Client: The target is a phosphotyrosine protein phosphatase I domain-containing protein from Chloroflexota. Its site mixes aromatic and aliphatic side chains with acidic groups and loop backbone, so a binder has to cover greasy surface while satisfying the polar atoms beside it. I start from a nanobody.

The target sequence is: MACYPGTCLPFVTCYDPNGGSTFMANILIVCTANICRSPVAEAILRDRLSNQGLDGWQVGSAGTWASAGQLASYYSVEIMAEQDLDITGHTSKPVDDKLLGESDLILCMELGHVEALKTEFPQYTSRIYPLSEMTGQLYSIHDPYGEPRPAYEKMVAELTQLIEDGLPRIIKLARNNEEKRLDGKGD

The starting nanobody is: QVQLVESGGGLVQAGGSLRLSCAASGRTDGIYGMGWYRQAPGKQRELVAAIANDGFARYGDFVKGRFTISRGNAKNTVYLQMNSLSVEDTAVYYCAATRSYFFGARFGSRSGSYYWGQGTQVTVSS

In silico complex, binder last:
């Protein structure tokens, strides 16, 4: 009965105008086609953020070479379903200035993605990282496109490990960048 | 610099097939993507197909499954298999290459890292 006048809601929602923005960071995951890797990373990250009580945070994904409207790859869908994560509703979209501008943190599958985005959109440089850097590493995550299912299994396991181990840094960076954006204290 | 040489164009009857080839030579290290564009008389150049180093391919909407892009074993050659050709496919077909991970609409946009071949004529007769 949350709608009656004078009834206290059973949960606390902190809509402090000064603090509310720190609960709603936007994170964008980028790969080439937005069908194999980044939909998987998106779903895993969204799930792990929810486990941390950050349900209000938004996670999306896009591709540097993507066409709009393509479904996630078959093996990615299958493997994620085995882990109780449903990505059948995913549709691919190209990276553009609007998506990047709305994002507080941009996490790329490959070092080449990072370089390309920084070159094309230098105004967002401080928000763009390879996913591997969230654990202190620096490498490109292999694209399993066109390969057999074991390559997709390896990709999912790798993304899961990177996201779980890197989650504290992901949260810290996204929060800091949101604060800088809202305060106007960009570097 | 990078040089791109197309071959395989020519005259073909409607409903027929044609296979285009493009070979890249020169400073080919760092080429990330290669592809094909076409231009009919009086029309703008439009994407036909492109393929990234990881093998992911994308196609212009008009292709509708009739064409297939692939890479050769040396990865400096791309092929375009064109099936079910119609008169509307008549155009000059240009090979293109880029060092940028940001392909598609940006192809040929900002930097000197985009390269073009001389083009090969494809003519489809009724």
């Amino acid at each position: 009965m949350a709608c009656y006048p004078g009834t206290c809601l059973p949960f606390v929602t902190c809509y402090d105008p000064n603090g509310g923005s720190t609960f709603m960071a936007n994170i964008l995951i980028v790969c080439t086609a937005n069908i194999c890797r980044s939909p998987v990373a998106e779903a895993i990250l969204r799930d792990r953020l929810s486990n941390q009580g950050l349900d209000g945070w938004q996670v999306g994904s896009a591709g540097t070479w993507a066409s709009a409207g393509q479904l996630a790859s078959y093996y990615s869908v299958e493997i994620m379903a085995e882990q109780d994560l449903d990505i059948t509703g995913h549709t691919s979209k190209p990276v553009d200035d609007k998506l990047l501008g709305e994002s507080d943190l941009i996490l790329c599958m490959e070092l080449g993605h990072v370089e390309a985005l920084k070159t094309e959109f230098p105004q967002y440089t401080s928000r763009i990282y390879p996913l591997s850097e969230m654990t202190g590493q620096l490498y490109s995550i292999h694209d399993p496109y066109g390969e057999p299912r074991p390559a997709y299994e390896k990709m999912v396991a790798e993304l899961t490990q990177l996201i779980e181990d890197g989650l504290p840094r992901i949260i810290k960076l996204a929060r800091n960048n949101e604060e800088k954006r809202l305060d106007g204290k960009g570097d | 610099q990078v040089q791109l040489v197309e071959s395989g164009g020519g005259l073909v009857q409607a409903g027929g097939s044609l296979r285009l080839s493009c070979a890249a030579s020169g400073r080919t290290d760092g080429i990330y993507g290669m592809g094909w564009y076409r231009q009919a008389p009086g029309k703008q150049r439009e994407l036909v197909a492109a393929i990234a180093n990881d093998g992911f391919a994308r196609y212009g909407d008009f292709v509708k499954g009739r064409f297939t892009i692939s890479r050769g074993n040396a990865k400096n050659t791309v092929y375009l298999q064109m099936n079910s050709l119609s008169v509307e496919d008549t155009a000059v077909y240009y090979c293109a290459a880029t060092r940028s991970y940001f392909f598609g609409a940006r192809f040929g946009s900002r930097s000197g890292s985009y390269y073009w071949g001389q083009g090969t004529q494809v003519t489809v007769s009724s």

Consultant: All structures and outcomes here are computed predictions, and real binding may differ. Residues are numbered sequentially along each chain, without an antibody scheme.

In the starting model, binder Y32 in CDR1, A50 and A52 in CDR2, and F103 in CDR3 gather around target W65. Binder F56 lies against target A33, I35 and Y145, while binder F102 meets target T64, V95, L117 and F121. Each round is compared with the working design, the best one so far.

Client: How does D54N+F56I+T98L+R99Q change affinity for the target?

Consultant: It is predicted to lower it, so the starting sequence remains the working design. In CDR2, D54 forms a salt bridge with target R37, though it also sits near the target's acidic E110 and D143. Asparagine removes that charge, and isoleucine removes the ring of F56. In CDR3, T98 only grazes target W65 and R99 has no lasting contact. The variant cannot be placed reliably, and no single mutation can be blamed.

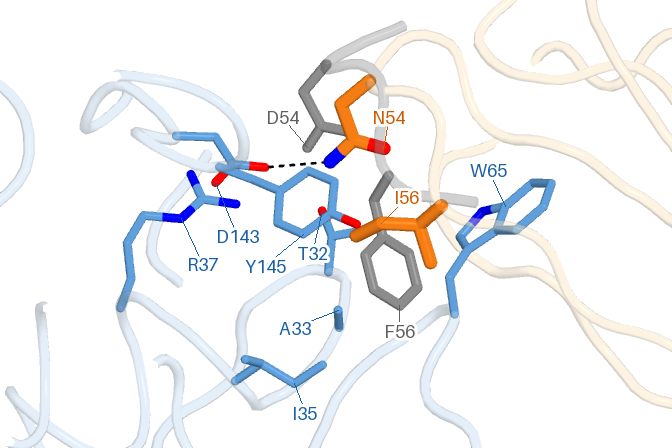
F56I and D54N near target R37, I35 and Y145, with old side chains in gray, new ones in orange and target residues in blue. Dashes in these pictures mark polar contacts in a single prediction; the text counts only contacts that most of the models share.

Client: Is G33P likely to make the binder stickier toward the target?

Consultant: No, it is predicted to be far less sticky, and it is dropped. G33 in CDR1 just brushes target W65, and with proline the model finds no dependable binding arrangement. So light a contact does not explain the loss. Proline adds bulk and restricts the backbone, which may distort the loop.

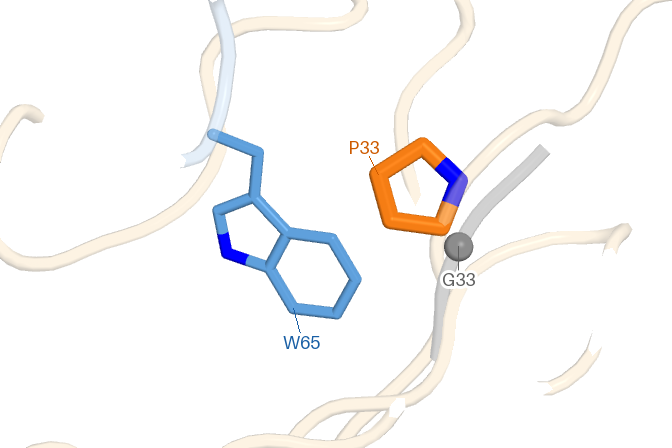
G33P beside target W65.

Client: Should the R110K variant bind the target worse than the working design?

Consultant: No, it is expected to bind about the same, and the working design stays. R110 in CDR3 rests against target E120, forming a salt bridge and a hydrogen bond to its backbone. Lysine keeps the charge but hardly reaches that glutamate, and binder F56 also loses contact with target Y145. This suggests that the arginine's interactions contribute little.

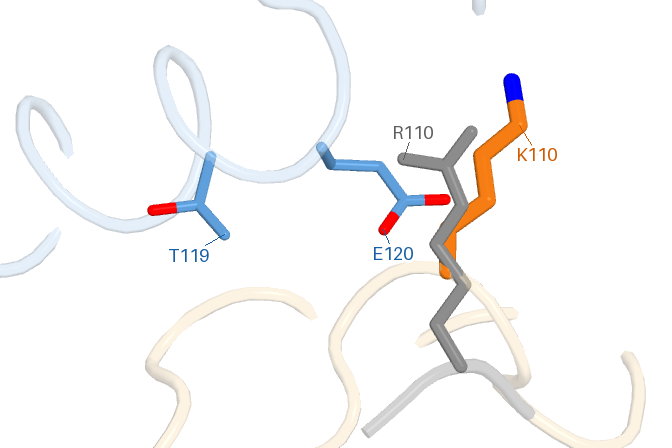
R110K with target T119 and E120.

Client: Is the F102Y version a better binder than the working design?

Consultant: Yes, it is predicted to be better, and it becomes the working design. This CDR3 ring keeps its contacts with target T64, V95, L117 and F121. As tyrosine, it also touches target E120 and hydrogen-bonds to the backbone of target V95. The likely benefit is that the hydroxyl finds a polar partner while the ring still covers the hydrophobic patch.

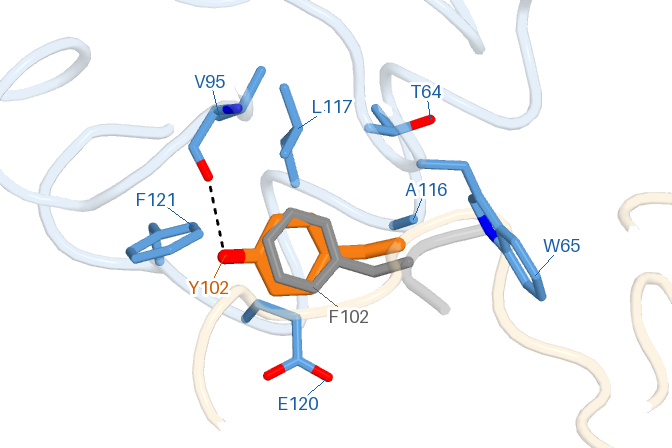
F102Y among target T64, V95, L117, E120 and F121.

Client: What does A50F+G55P+Y102R+F103L do to affinity?

Consultant: Modelled affinity falls sharply, so none of these is kept. Beforehand, binder A50 and F103 press against target W65, and G55 in CDR2 skims target Y145. Afterwards there is no trustworthy pose. Phenylalanine may crowd the tryptophan, proline may strain CDR2, and arginine would bring a charge to the largely hydrophobic patch under binder Y102. These effects cannot be separated from each other or from F103L.

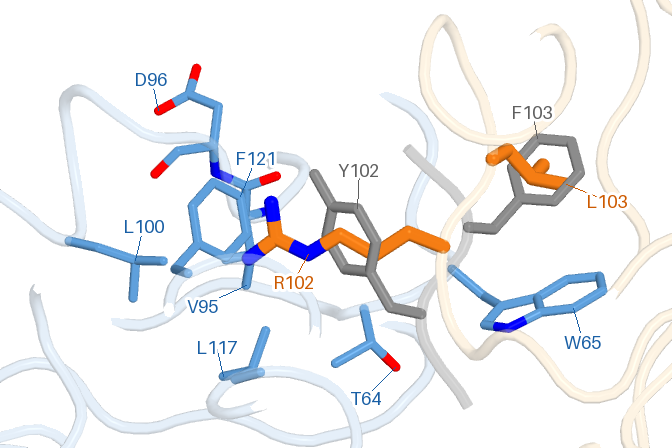
Y102R and F103L, with the variant laid onto the earlier design's pose, near target T64, W65, V95 and F121.

Client: Is F56Y+R58K likely to make the binder stickier?

Consultant: Yes, the prediction is stickier, and both CDR2 mutations carry forward. Y56 keeps the ring's contacts with target A33, I35 and Y145, and adds hydrogen bonds to target Q70 and the backbone of target S67. K58 bonds to the backbone of target A66, just as arginine does. The new bonds point toward the tyrosine, but this round does not isolate it.

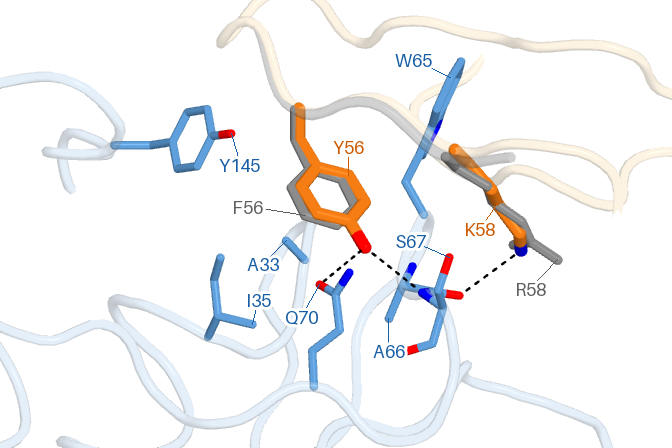
F56Y and R58K with target A33, I35, A66, S67, Q70 and Y145.

Client: Should K58T bind worse than the working design?

Consultant: Yes, it is expected to bind worse, so lysine stays. Threonine preserves the bond to the backbone of target A66, touches target W65 and S67, and hydrogen-bonds to the latter. Elsewhere, binder S109 gains a bond to target E120, while binder Y56 loses its bond to target S67. The contacts do not readily explain the result, and a busier interface need not be a better one.

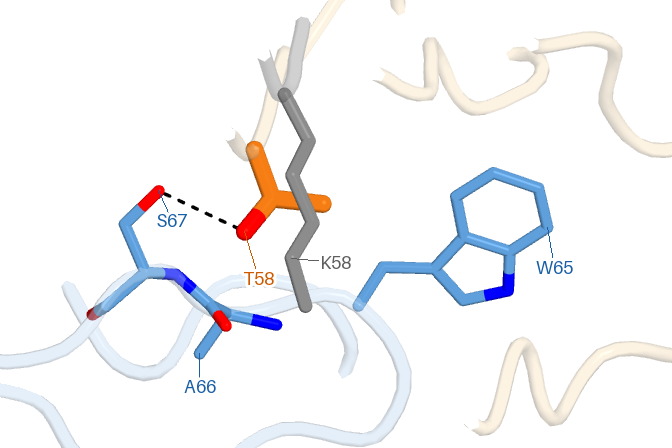
K58T beside target W65, A66 and S67.

Client: Is the F103I version a better binder than the working design?

Consultant: No, they are predicted to be on par, and phenylalanine stays. Either residue lies against target W65 and makes a backbone-to-backbone hydrogen bond with target T64, so an aromatic ring seems unnecessary here. Other contacts shift: binder Y56 trades its bond to target S67 for one to target D143, while binder Y32 and K58 lose their bonds to target T32 and A66, respectively.

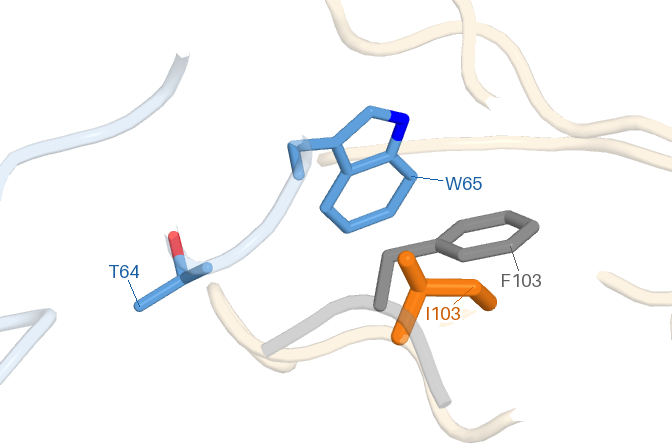
F103I with target T64 and W65.

Client: How does Y32F+D54L+T98A+Y101F change affinity?

Consultant: It is predicted to lower it greatly, and the set is discarded. Binder F32 loses the tyrosine's hydrogen bond to target T32 and most of its contact with target W65. Binder L54 puts a greasy side chain against target D143, while binder 98 remains marginal. In CDR3, F101 still meets target E110, G112 and H113, but loses its backbone bond to target W65. Binder Y102 also slips off target L117. Stripping these polar groups may unsettle the whole fit, though the responsible mutation is unknown.

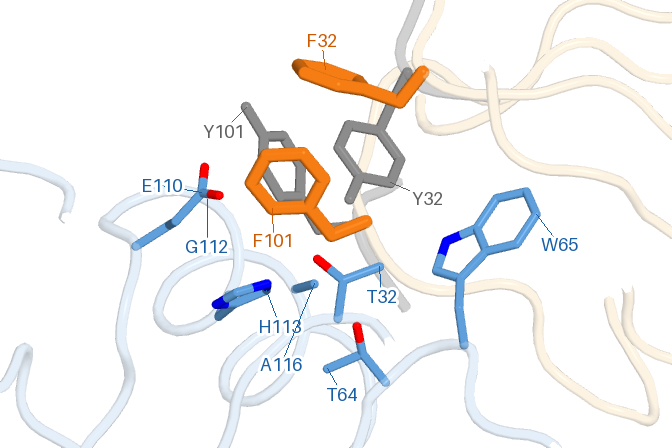
Y101F and Y32F near target T32, W65, E110, G112 and H113.

Client: Is A52N likely to make the binder stickier?

Consultant: Yes, it is modelled as stickier, and it joins the working design. Both alanine and asparagine at this CDR2 position contact target W65. The differences lie nearby: binder Y56 gains contact with target T32 and bonds to target D143 instead of S67, binder Y32 loses its bond to target T32, and binder D54 comes near the like charge of target E110. Asparagine may seat the loop better, but similar shifts accompany F103I without a gain, so the cause is uncertain.

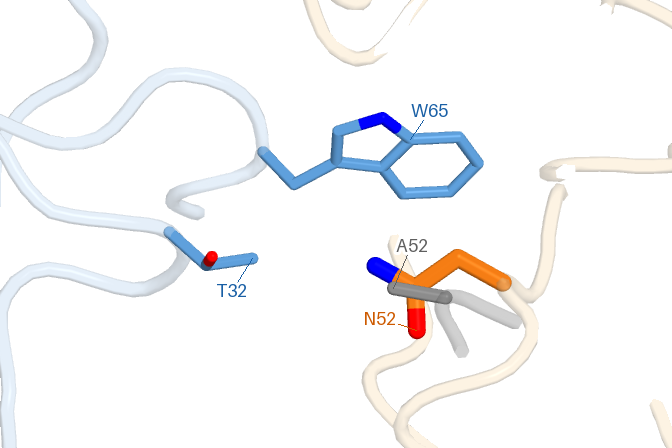
A52N beside target T32 and W65.

Client: Should Y32D+A50V+I51Y+Y56V bind worse than the working design?

Consultant: Yes, far worse by prediction, so it is set aside. In the working design, binder Y32 and A50 flank target W65, and I51 in CDR2 scarcely reaches it. Binder Y56 spans target T32, A33, I35, D143 and Y145. The variant has no reliable placement. Plausibly, valine cannot replace the reach and hydroxyl of Y56, and aspartate is a poor neighbour for the tryptophan, but the added bulk at 50 and 51 could also matter.

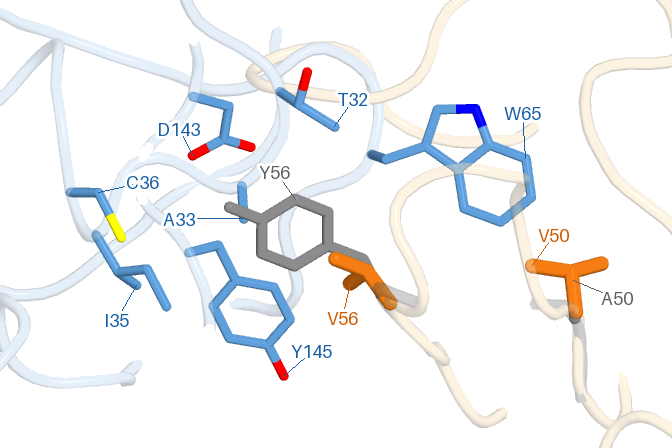
Y56V and A50V, with the variant laid onto the earlier design's pose, near target A33, I35, W65, D143 and Y145.

Client: Is G55D+Y56I+Y101D+Y102F a better binder than the working design?

Consultant: No, it is predicted to be much poorer, and it is not kept. The model cannot settle on a pose. The mutations remove the Y56 ring and its bond to target D143, the Y101 ring lying on target G112 and H113, and the Y102 hydroxyl that bonds to target V95. They also add acids at binder 55, beside target Y145, and at 101, facing a site that already carries acids. Lost packing and charge repulsion are both reasonable suspects.

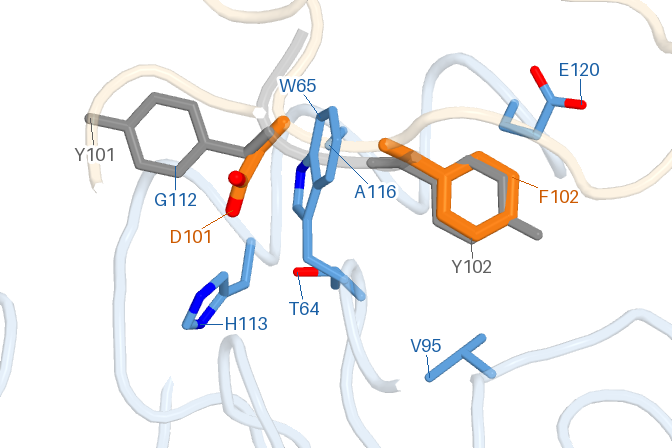
Y102F and Y101D with target T64, V95, G112, H113 and E120.

Client: How does Y32I+K58R+F103I+A105S change affinity?

Consultant: It is predicted to raise it, and all four enter the working design. Binder I32 gives up the tyrosine's contact with target W65, and position 105 in CDR3 has no stable contact before or after. Binder R58 lacks lysine's hydrogen bond to target A66 but stretches along target W65, A66 and P94. Binder I103 keeps the contacts of phenylalanine.

New backbone hydrogen bonds link binder A50 and Y56 to target W65, and binder Y59 to target S67. Meanwhile, binder Y101 loses its bond to target W65, and binder R110 its bond to the backbone of target E120. A snugger CDR2 may explain the gain, but the credit belongs to the set.

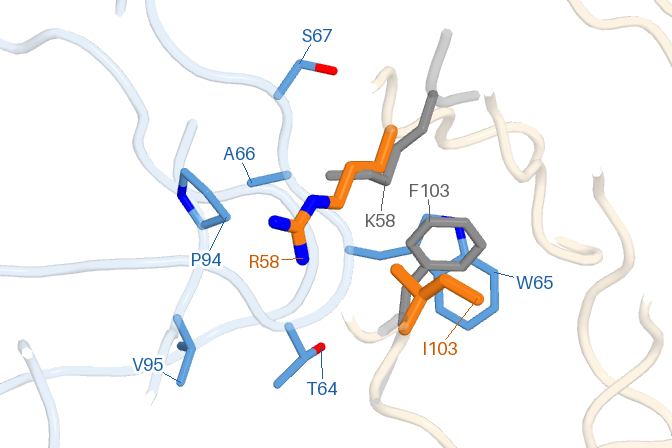
K58R and F103I among target T64, W65, A66, S67 and P94.

Client: Is R58K+I103F likely to make the binder stickier?

Consultant: No, it is expected to be far less sticky, so R58 and I103 stay. Lysine regains the bond to target A66 but leaves target W65 and P94, while position 103 keeps its contacts. The backbone bonds from binder A50, Y56 and Y59 vanish, and that from binder Y101 to target W65 returns. R58, I103 or both apparently support the CDR2 arrangement. Context seems to matter, since F103I alone is neutral earlier and R58K is part of an earlier gain.

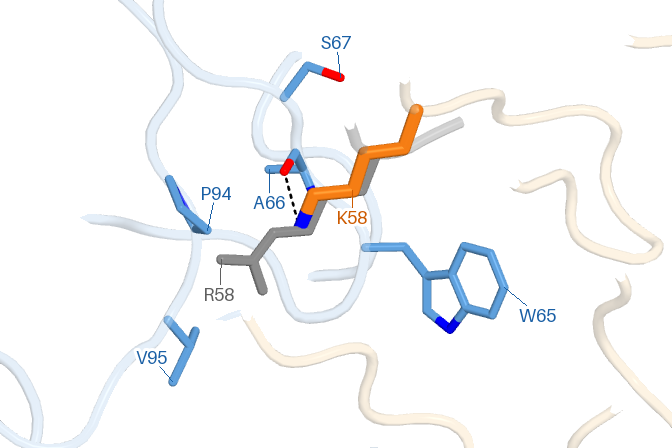
R58K near target W65, A66, S67 and P94.

Client: Should R110M bind worse than the working design?

Consultant: No, computed binding is about the same, and arginine stays. Here binder R110 only leans on target P122, and methionine makes no persistent contact. Together with R110K, this suggests that the position adds little, charged or not.

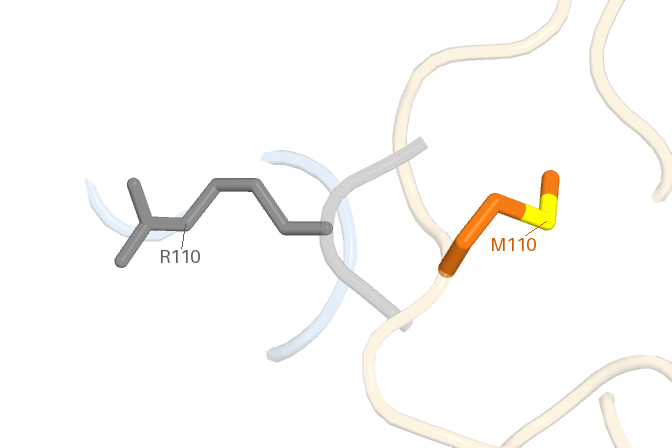
R110M, with the old binder laid onto the new pose and no target residue close enough to be drawn.

Client: Which design is best overall?

Consultant: The one carrying Y32I+A52N+F56Y+F102Y+F103I+A105S, with position 58 back at its original arginine. It is predicted to bind far better than the start, and its interface is modelled with confidence.

Its sequence is: QVQLVESGGGLVQAGGSLRLSCAASGRTDGIIGMGWYRQAPGKQRELVAAINNDGYARYGDFVKGRFTISRGNAKNTVYLQMNSLSVEDTAVYYCAATRSYYIGSRFGSRSGSYYWGQGTQVTVSS

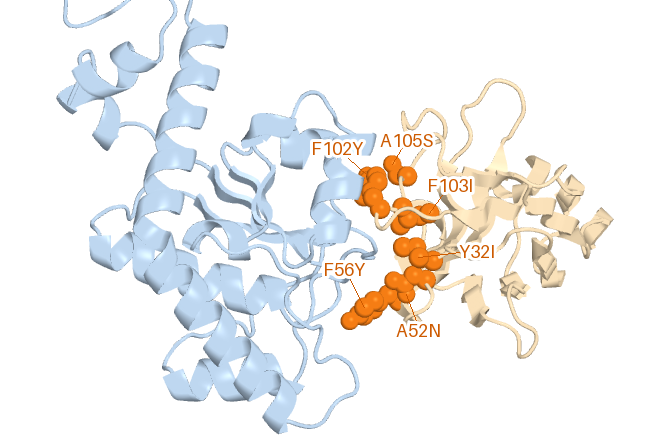
The whole final complex, with the target in pale blue, the binder in pale orange and side chains that differ from the start as orange spheres.

Client: What does this target want from a binder?

Consultant: The predictions favor surrounding target W65 and hydrogen-bonding along its loop, from target T64 to S67. Binder A50, N52, T98 and I103 enclose the tryptophan with small or medium side chains, and the long R58 lies alongside. R58 and I103 are best kept together.

On either side, they favor rings that also offer a hydroxyl. Binder Y102 covers target V95, L117 and F121 while bonding to the backbone, and binder Y56 covers target A33 and Y145 while bonding to target D143. Binder Y101 adds a ring against target G112 and H113. The cleanest evidence supports Y102 and N52, each a gain on its own, whereas binder 110 tolerates change.

The predictions disfavor proline at binder 33 and threonine at 58. With less certainty, because those mutations come in groups, they also argue against enlarging A50, replacing the ring at 56 with a branched aliphatic side chain, removing the acid at 54, or putting a charge at 101 or 102.